# Antibody mutants against a putative transcriptional regulator

The target was a putative transcriptional regulator from the Terrabacteria group.

Target sequence: MNSKLYNKIGLKIKIERVKRNISQEKLAELADLSRPTIGAIERGQKSPTFNTLEAIADAFGMTVQELCNFDNI

Starting Fv, numbered sequentially along each chain: VH: EVQLVQSGAEVKKPGSSVKVSCKASGGSDSDYGISWVRQAPGQGLEWMGGIFPMFGTANYAQKFQGRVTITADESTSTAYMELSSLRSEDTAVYYCARDDVDDGFYEIWGQGTLVTVSS VL: NFMLTQPHSVSESPGKTVTISCTRSSGNIGNADVYWYQQRPGSAPTTVIYRDSERPSGVPDRFSGSIDSSSNSASLTISGLKTEDEADYYCQSAHMQGAERVFGGGTKLTVL

Backbone model:
Amino acid sequence: MNSKLYNKIGLKIKIERVKRNISQEKLAELADLSRPTIGAIERGQKSPTFNTLEAIADAFGMTVQELCNFDNI
Amino acid sequence: EVQLVQSGAEVKKPGSSVKVSCKASGGSDSDYGISWVRQAPGQGLEWMGGIFPMFGTANYAQKFQGRVTITADESTSTAYMELSSLRSEDTAVYYCARDDVDDGFYEIWGQGTLVTVSS
Amino acid sequence: NFMLTQPHSVSESPGKTVTISCTRSSGNIGNADVYWYQQRPGSAPTTVIYRDSERPSGVPDRFSGSIDSSSNSASLTISGLKTEDEADYYCQSAHMQGAERVFGGGTKLTVL
Repeated sequence: MNSKLYNKIGLKIKIERVKRNISQEKLAELADLSRPTIGAIERGQKSPTFNTLEAIADAFGMTVQELCNFDNI
Repeated sequence: EVQLVQSGAEVKKPGSSVKVSCKASGGSDSDYGISWVRQAPGQGLEWMGGIFPMFGTANYAQKFQGRVTITADESTSTAYMELSSLRSEDTAVYYCARDDVDDGFYEIWGQGTLVTVSS
Repeated sequence: NFMLTQPHSVSESPGKTVTISCTRSSGNIGNADVYWYQQRPGSAPTTVIYRDSERPSGVPDRFSGSIDSSSNSASLTISGLKTEDEADYYCQSAHMQGAERVFGGGTKLTVL
């Protein structure tokens, strides 16, 4: 089930990942997640938990607040 | 099989601009990035910038900020790099390269475009 | 922001093994994918390693890539050297706080 928020979070994660020139597999490694989980989150098919958002934000060197800033997407 | 075909060699005068094209053929539906890399004679590879056409986002190396513009036309599967205010030190072979952003970054390179800047 | 330092040149005999280093000056090399490119004289570069250690189709398994977090470096190892391996080799990585990609200075491999 896709929602506007799931799509925004997923797109933001994908943008920040591709901007850093890293694969889904590298992000999964850095965030201690599976690659299928990263893929589903990016496509808006799975809602990340707060712990998952924190792990992804840490992998990007961002705060969760910065990661959830959708102003430019 | 994906191939990247670049526009032909160019001879330019100092102060002018050049626009090099990079057309993808035989591609896939996956998301991709296009990078532009140059190599002056006898020198190493230098990243100039890149674009992710699906997002419309272009990024530039600091050295080229303000002189380079990278664009893409998804309808023709073609990316462009325009470099302005050319100087003799801009004489180089200019390459485009493409990668799959999701399944693992795997770059395919164009054949290169020689741009000669002479007075 | 950061530099990738490679030896200027390396040489080794056919059949032997060579390792080309790529040391990152700042930031953790393990936080971004590392790529390796081969460029023969007069030719466009080709990718021989992506995602730190993966080989594109058609690249022989005697090419391998690795990361050493303790030295903040990546390595390209070529075993069973052949004369056709004589080329320039470049590493590449990215800045974690921006989109800028950085190439190493390149290493000329001579196979004697």

All structures and outcomes here were computed predictions, not laboratory measurements.

## Mutant 1

Carrying threonine in place of heavy Ser28 and valines in place of heavy Asp99 and Phe105, the binder was predicted to be essentially unchanged in binding. Val105 lost the ring's packing against target Asn21, which Val99 only grazed, and Thr28 made no lasting contact. The starting design remained the incumbent.

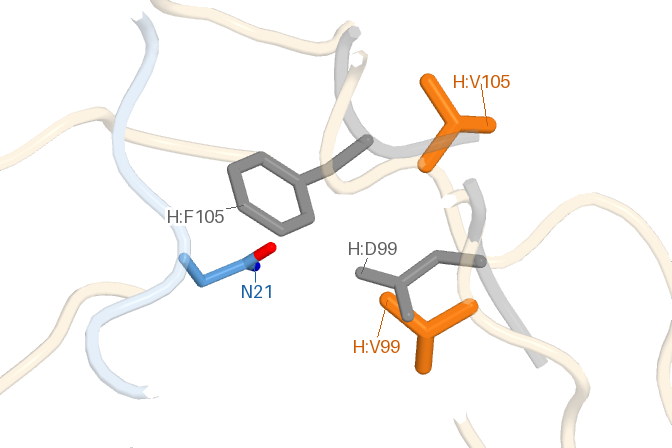
Valines in place of heavy Phe105 and Asp99 near target Asn21, with old side chains overlaid in gray, new ones orange and the target blue. In every panel, a dashed line is a polar contact in that particular model; only those that persist from model to model count as bonds in the text.

## Mutant 2

With methionine in place of heavy Gly104, valine in place of heavy Phe105 and leucine in place of light Asn31, recognition was expected to continue largely unaltered. Met104 lay against target Val18, Asn21, Ile22 and Ser23, while Val105 again lost Asn21 and Leu31 stayed marginal. Gain and loss may have cancelled.

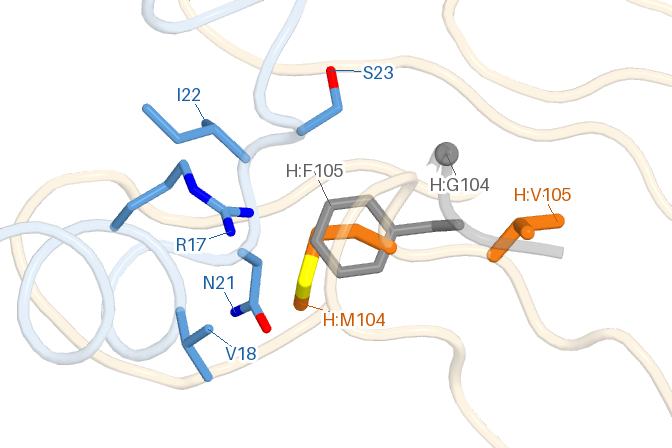
Methionine and valine in place of heavy Gly104 and Phe105, overlaid near target Val18, Asn21, Ile22 and Ser23.

## Mutant 3

When leucine was put in place of heavy Phe55, asparagine in place of heavy Asp99 and tyrosine in place of heavy Asp103, modelled binding weakened. Phe55 had covered target Leu11, Lys14, Ile15 and Val18, a largely nonpolar helix face that the smaller leucine only brushed. Tyr103 lost the salt bridge to target Arg35. Either loss could have been responsible.

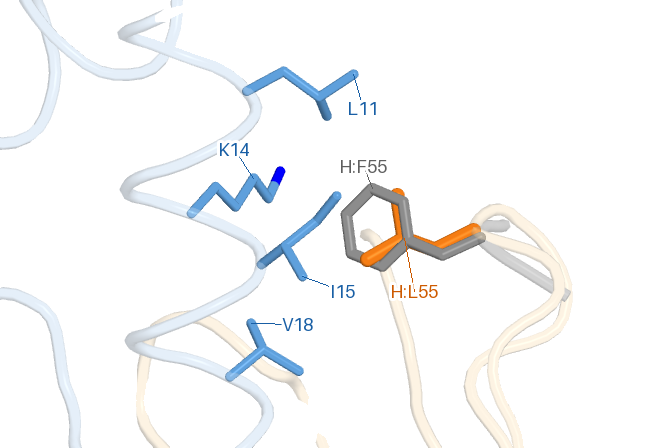
Leucine in place of heavy Phe55, beside target Leu11, Lys14, Ile15 and Val18.

## Mutant 4

Here tyrosine in place of heavy Asp102 and phenylalanine in place of light Asn31 were examined. Predicted binding was diminished. Tyr102 still met target Gln24 but gave up salt bridges to target Lys14 and Arg17. Removing an acid from these basic surroundings probably outweighed Phe31's new packing against target Leu30.

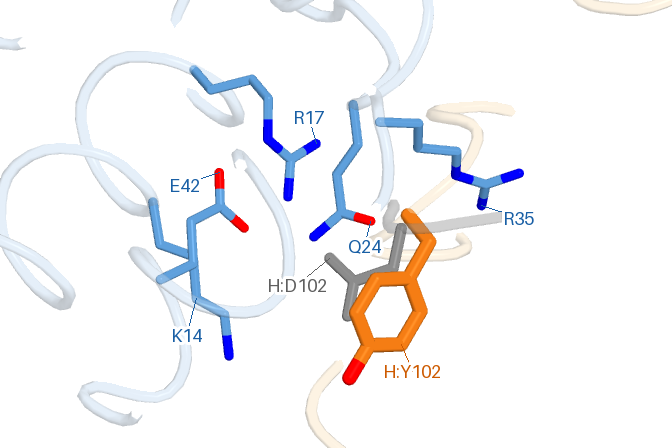
Tyrosine in place of heavy Asp102, among target Lys14, Arg17, Gln24, Arg35 and Glu42.

## Mutant 5

With phenylalanine in place of light Asn31 and methionine in place of light Gly98, computed binding far surpassed the incumbent's. Phe31 gave target Leu30 a hydrophobic partner where asparagine had hardly reached, while Met98 made no stable contact. The ring seemed the likelier contributor, though it was not isolated and the contacts did not explain so large a gain. This mutant became the incumbent.

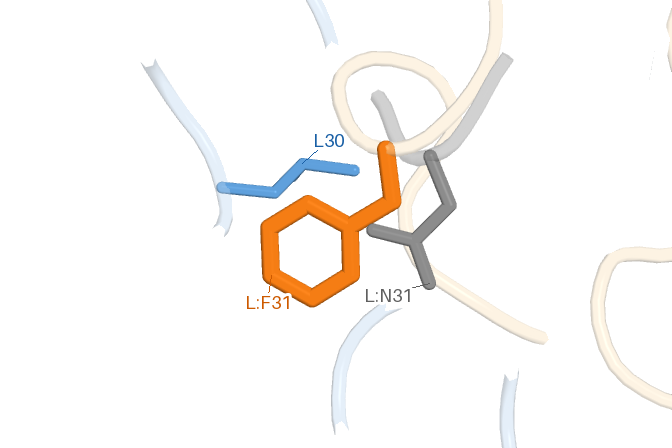
Phenylalanine in place of light Asn31, beside target Leu30.

## Mutant 6

The mutant with methionine in place of heavy Gly104, leucine in place of light Arg51 and glutamine in place of light Ala99 was predicted to bind more avidly than the incumbent. Met104 added a flexible nonpolar side chain against target Val18, Asn21 and Ile22, plausibly filling space glycine had left empty. Leu51 loosened contact with target Ser23, and position 99 shifted from target Arg20 to Lys19. All three mutations were carried forward.

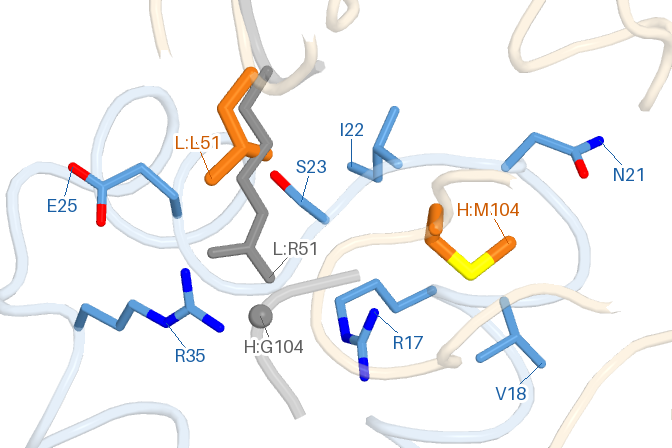
Methionine and leucine in place of heavy Gly104 and light Arg51, overlaid near target Val18, Asn21, Ile22 and Ser23.

## Mutant 7

Carrying histidine in place of heavy Phe55 and leucine in place of light Asp33, the binder was severely impaired in predicted binding. No reliable complex emerged, so the cause was uncertain. Histidine brought polarity to a hydrophobic contact, and leucine could not reproduce aspartate's hydrogen bonds to target Ser23.

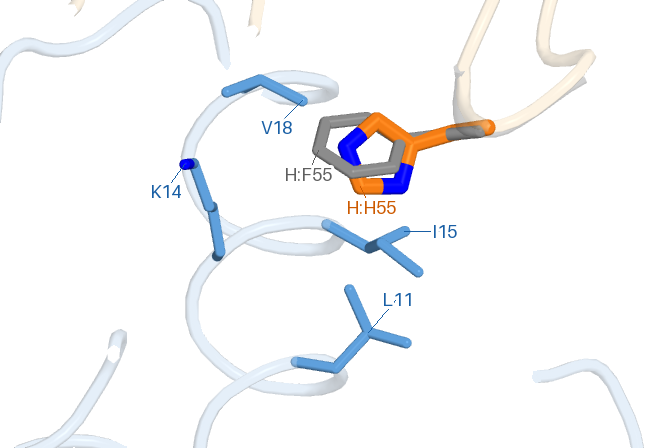
Histidine in place of heavy Phe55, laid onto the earlier pose beside target Leu11, Lys14, Ile15 and Val18.

## Mutant 8

When the light chain took proline in place of Gly30, tyrosine in place of Phe31 and valine in place of Leu51, modelled binding weakened. Pro30 kept the backbone hydrogen bond to target Lys26, Tyr31 still met target Leu30, and Val51 stayed peripheral. Light Asp52 now sat near target Glu29, a possible repulsion, but the contacts explained little else.

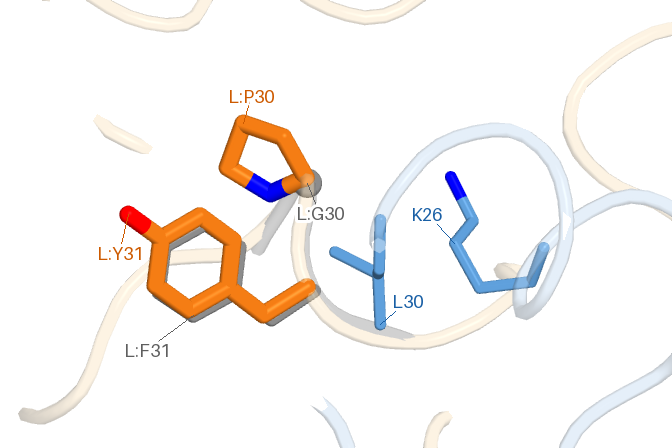
Tyrosine and proline in place of light Phe31 and Gly30, near target Lys26 and Leu30.

## Mutant 9

Here isoleucines in place of heavy Phe52 and light Met96 were examined with leucine in place of light Phe31. Predicted binding was diminished. Both isoleucines kept their predecessors' partners, but Leu31 scarcely reached target Leu30. Heavy Phe55 also lost target Val18, and light Ala94 lost target Asn21, suggesting a generally looser fit.

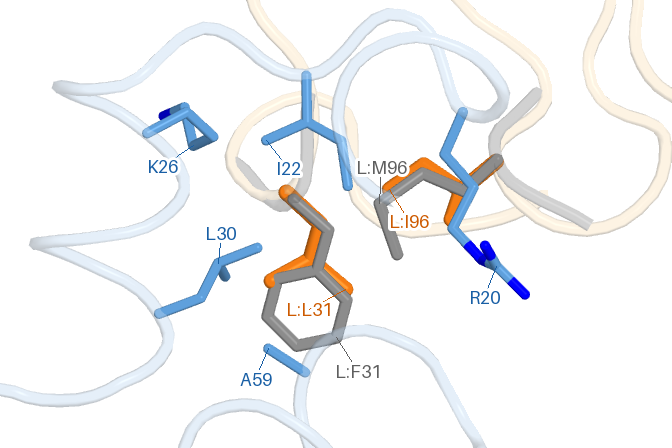
Isoleucine and leucine in place of light Met96 and Phe31, near target Arg20, Ile22 and Leu30.

## Mutant 10

With tyrosine in place of heavy Asp103, threonine in place of light Gly30 and lysine in place of light Leu51, computed binding trailed the incumbent's. Thr30 preserved the backbone bond to target Lys26. Lys51 gained a salt bridge to target Glu25, apparently too little to offset the one Tyr103 lost with target Arg35.

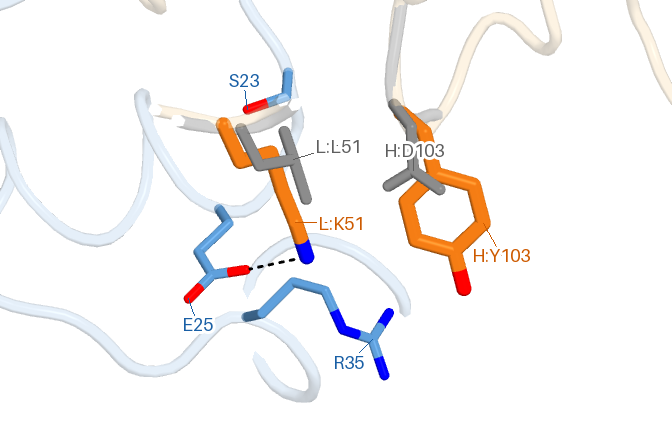
Lysine and tyrosine in place of light Leu51 and heavy Asp103, near target Ser23, Glu25 and Arg35.

## Mutant 11

The mutant with aspartate in place of light Gln99 and valine in place of light Glu100 was expected to bind less avidly than the incumbent. Asp99 stayed against target Lys19 and added a backbone hydrogen bond to target Asn21. Val100, like glutamate, only skimmed Asn21, and light Ala94 lost its packing there. These small changes did not clearly explain the decline.

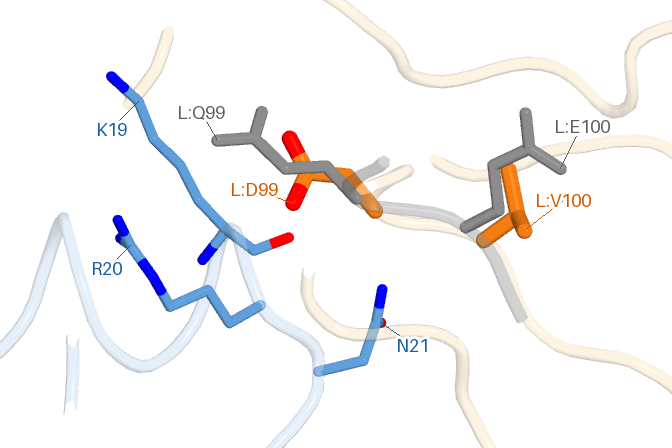
Aspartate and valine in place of light Gln99 and Glu100, near target Lys19, Arg20 and Asn21.

## Mutant 12

Carrying serine in place of light Ala94, tyrosine in place of light Gln99 and glutamine in place of light Arg101, the binder was impaired in predicted binding. Tyr99 reached target Arg20 as well as Lys19, and Gln101 kept the hydrogen bond to target Asn21. The more polar Ser94 lost alanine's snug contact with Asn21, one possible cause.

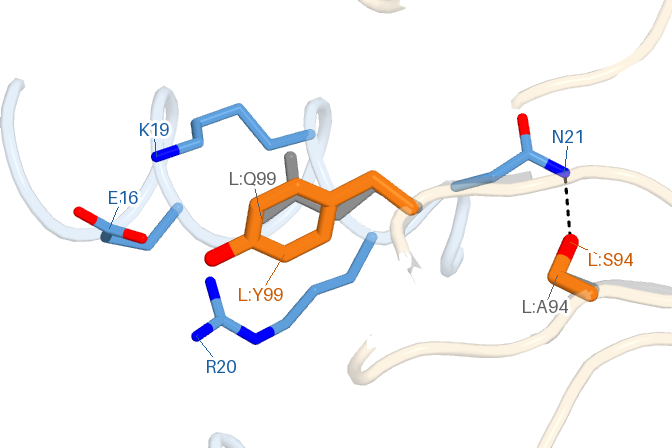
Tyrosine and serine in place of light Gln99 and Ala94, near target Lys19, Arg20 and Asn21.

## Mutant 13

With asparagine in place of heavy Asp31 and tyrosine in place of heavy Asp102, recognition was expected to deteriorate sharply. Asn31 reduced a salt bridge with target Lys14 to a hydrogen bond. Tyr102 held target Gln24 but lost the bridge to target Arg17. Stripping two acids from beside this basic patch probably undermined charge complementarity.

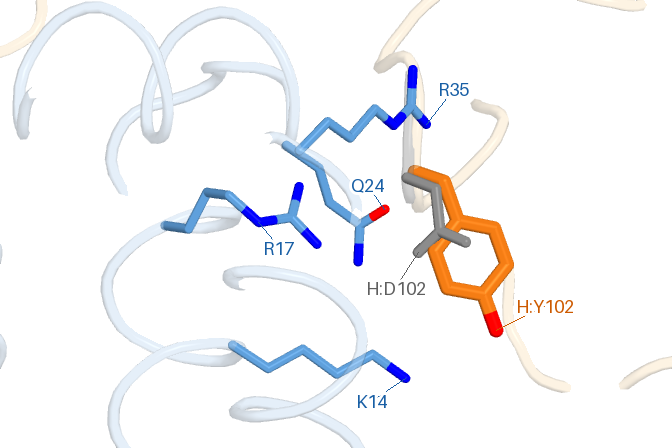
Tyrosine in place of heavy Asp102, among target Lys14, Arg17, Gln24 and Arg35.

## Mutant 14

When methionine was put in place of heavy Val101, glutamate in place of heavy Asp102 and leucine in place of light Phe31, modelled binding persisted about unchanged. Glu102 kept the charge, pairing with target Arg35 instead of Arg17. Met101 added packing against target Lys14, perhaps compensating for Leu31's fainter contact with target Leu30. The incumbent stayed.

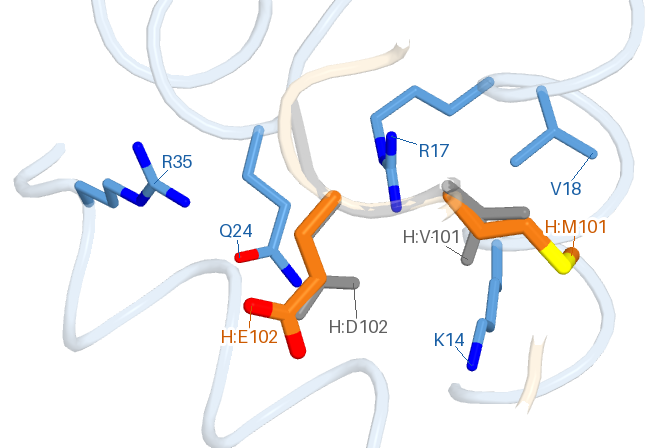
Glutamate and methionine in place of heavy Asp102 and Val101, near target Lys14, Arg17, Gln24 and Arg35.

## Mutant 15

Here tryptophan in place of heavy Asp103 and phenylalanine in place of light Asp33 were examined. Predicted binding was greatly diminished, and the binder could not be placed with confidence. The aspartates had formed a salt bridge to target Arg35 and hydrogen bonds to target Ser23, respectively, which bulky aromatic rings presumably could not replace.

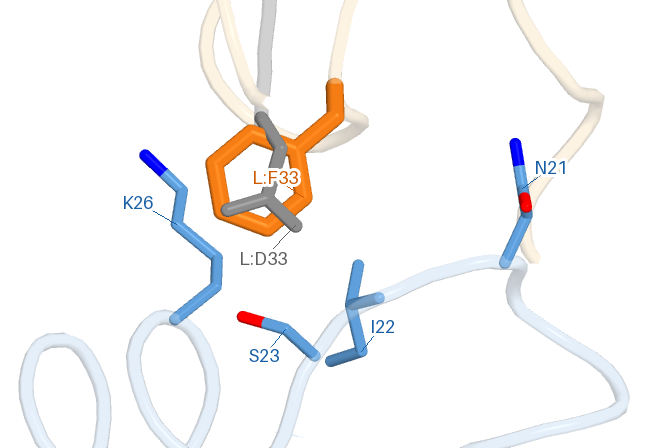
Phenylalanine in place of light Asp33, with target Asn21, Ile22, Ser23 and Lys26.

## Mutant 16

With tyrosine in place of heavy Phe55 and glutamate in place of heavy Asp102, computed binding resembled the incumbent's. Tyr55 covered the same helix face as phenylalanine. Glu102 held target Gln24 without any salt bridge, suggesting that negative charge here mattered more than a particular pairing. Neither mutation was kept.

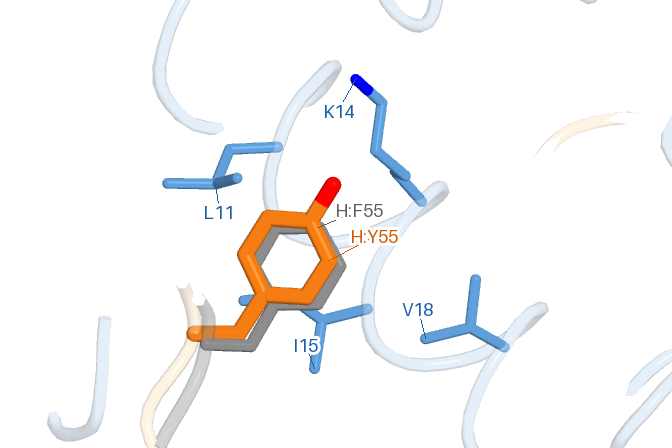
Tyrosine in place of heavy Phe55, beside target Leu11, Lys14, Ile15 and Val18.

## The resulting design

Mutant 6 was the best overall, with a confidently modelled interface and predicted binding far better than at the start. It differed from the starting design by heavy Met104 and light Phe31, Leu51, Met98 and Gln99.

Final sequence: VH: EVQLVQSGAEVKKPGSSVKVSCKASGGSDSDYGISWVRQAPGQGLEWMGGIFPMFGTANYAQKFQGRVTITADESTSTAYMELSSLRSEDTAVYYCARDDVDDMFYEIWGQGTLVTVSS VL: NFMLTQPHSVSESPGKTVTISCTRSSGNIGFADVYWYQQRPGSAPTTVIYLDSERPSGVPDRFSGSIDSSSNSASLTISGLKTEDEADYYCQSAHMQMQERVFGGGTKLTVL

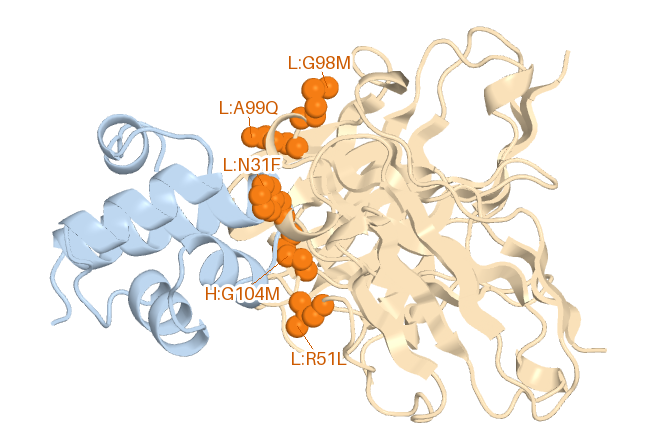
The whole final complex, with the target pale blue, the binder pale orange and side chains that differ from the start as orange spheres.

## What the predictions favor

The predictions favored hydrophobic cover at three sites: phenylalanine or tyrosine at heavy 55 over target Leu11, Ile15 and Val18; methionine at heavy 104 against target Val18, Asn21 and Ile22; and phenylalanine at light 31 against target Leu30. They also favored acids facing target Lys14, Arg17 and Arg35, namely aspartate at heavy 31 and 103 and either aspartate or glutamate at heavy 102. Light Asp33 supplied hydrogen bonds to target Ser23, and the small light Ala94 fitted against target Asn21.

Because mutations always came in groups, these preferences remained inferences. The predictions argued against aromatics at heavy 102 or 103, hydrophobic residues at light 33, and leucine or histidine at heavy 55.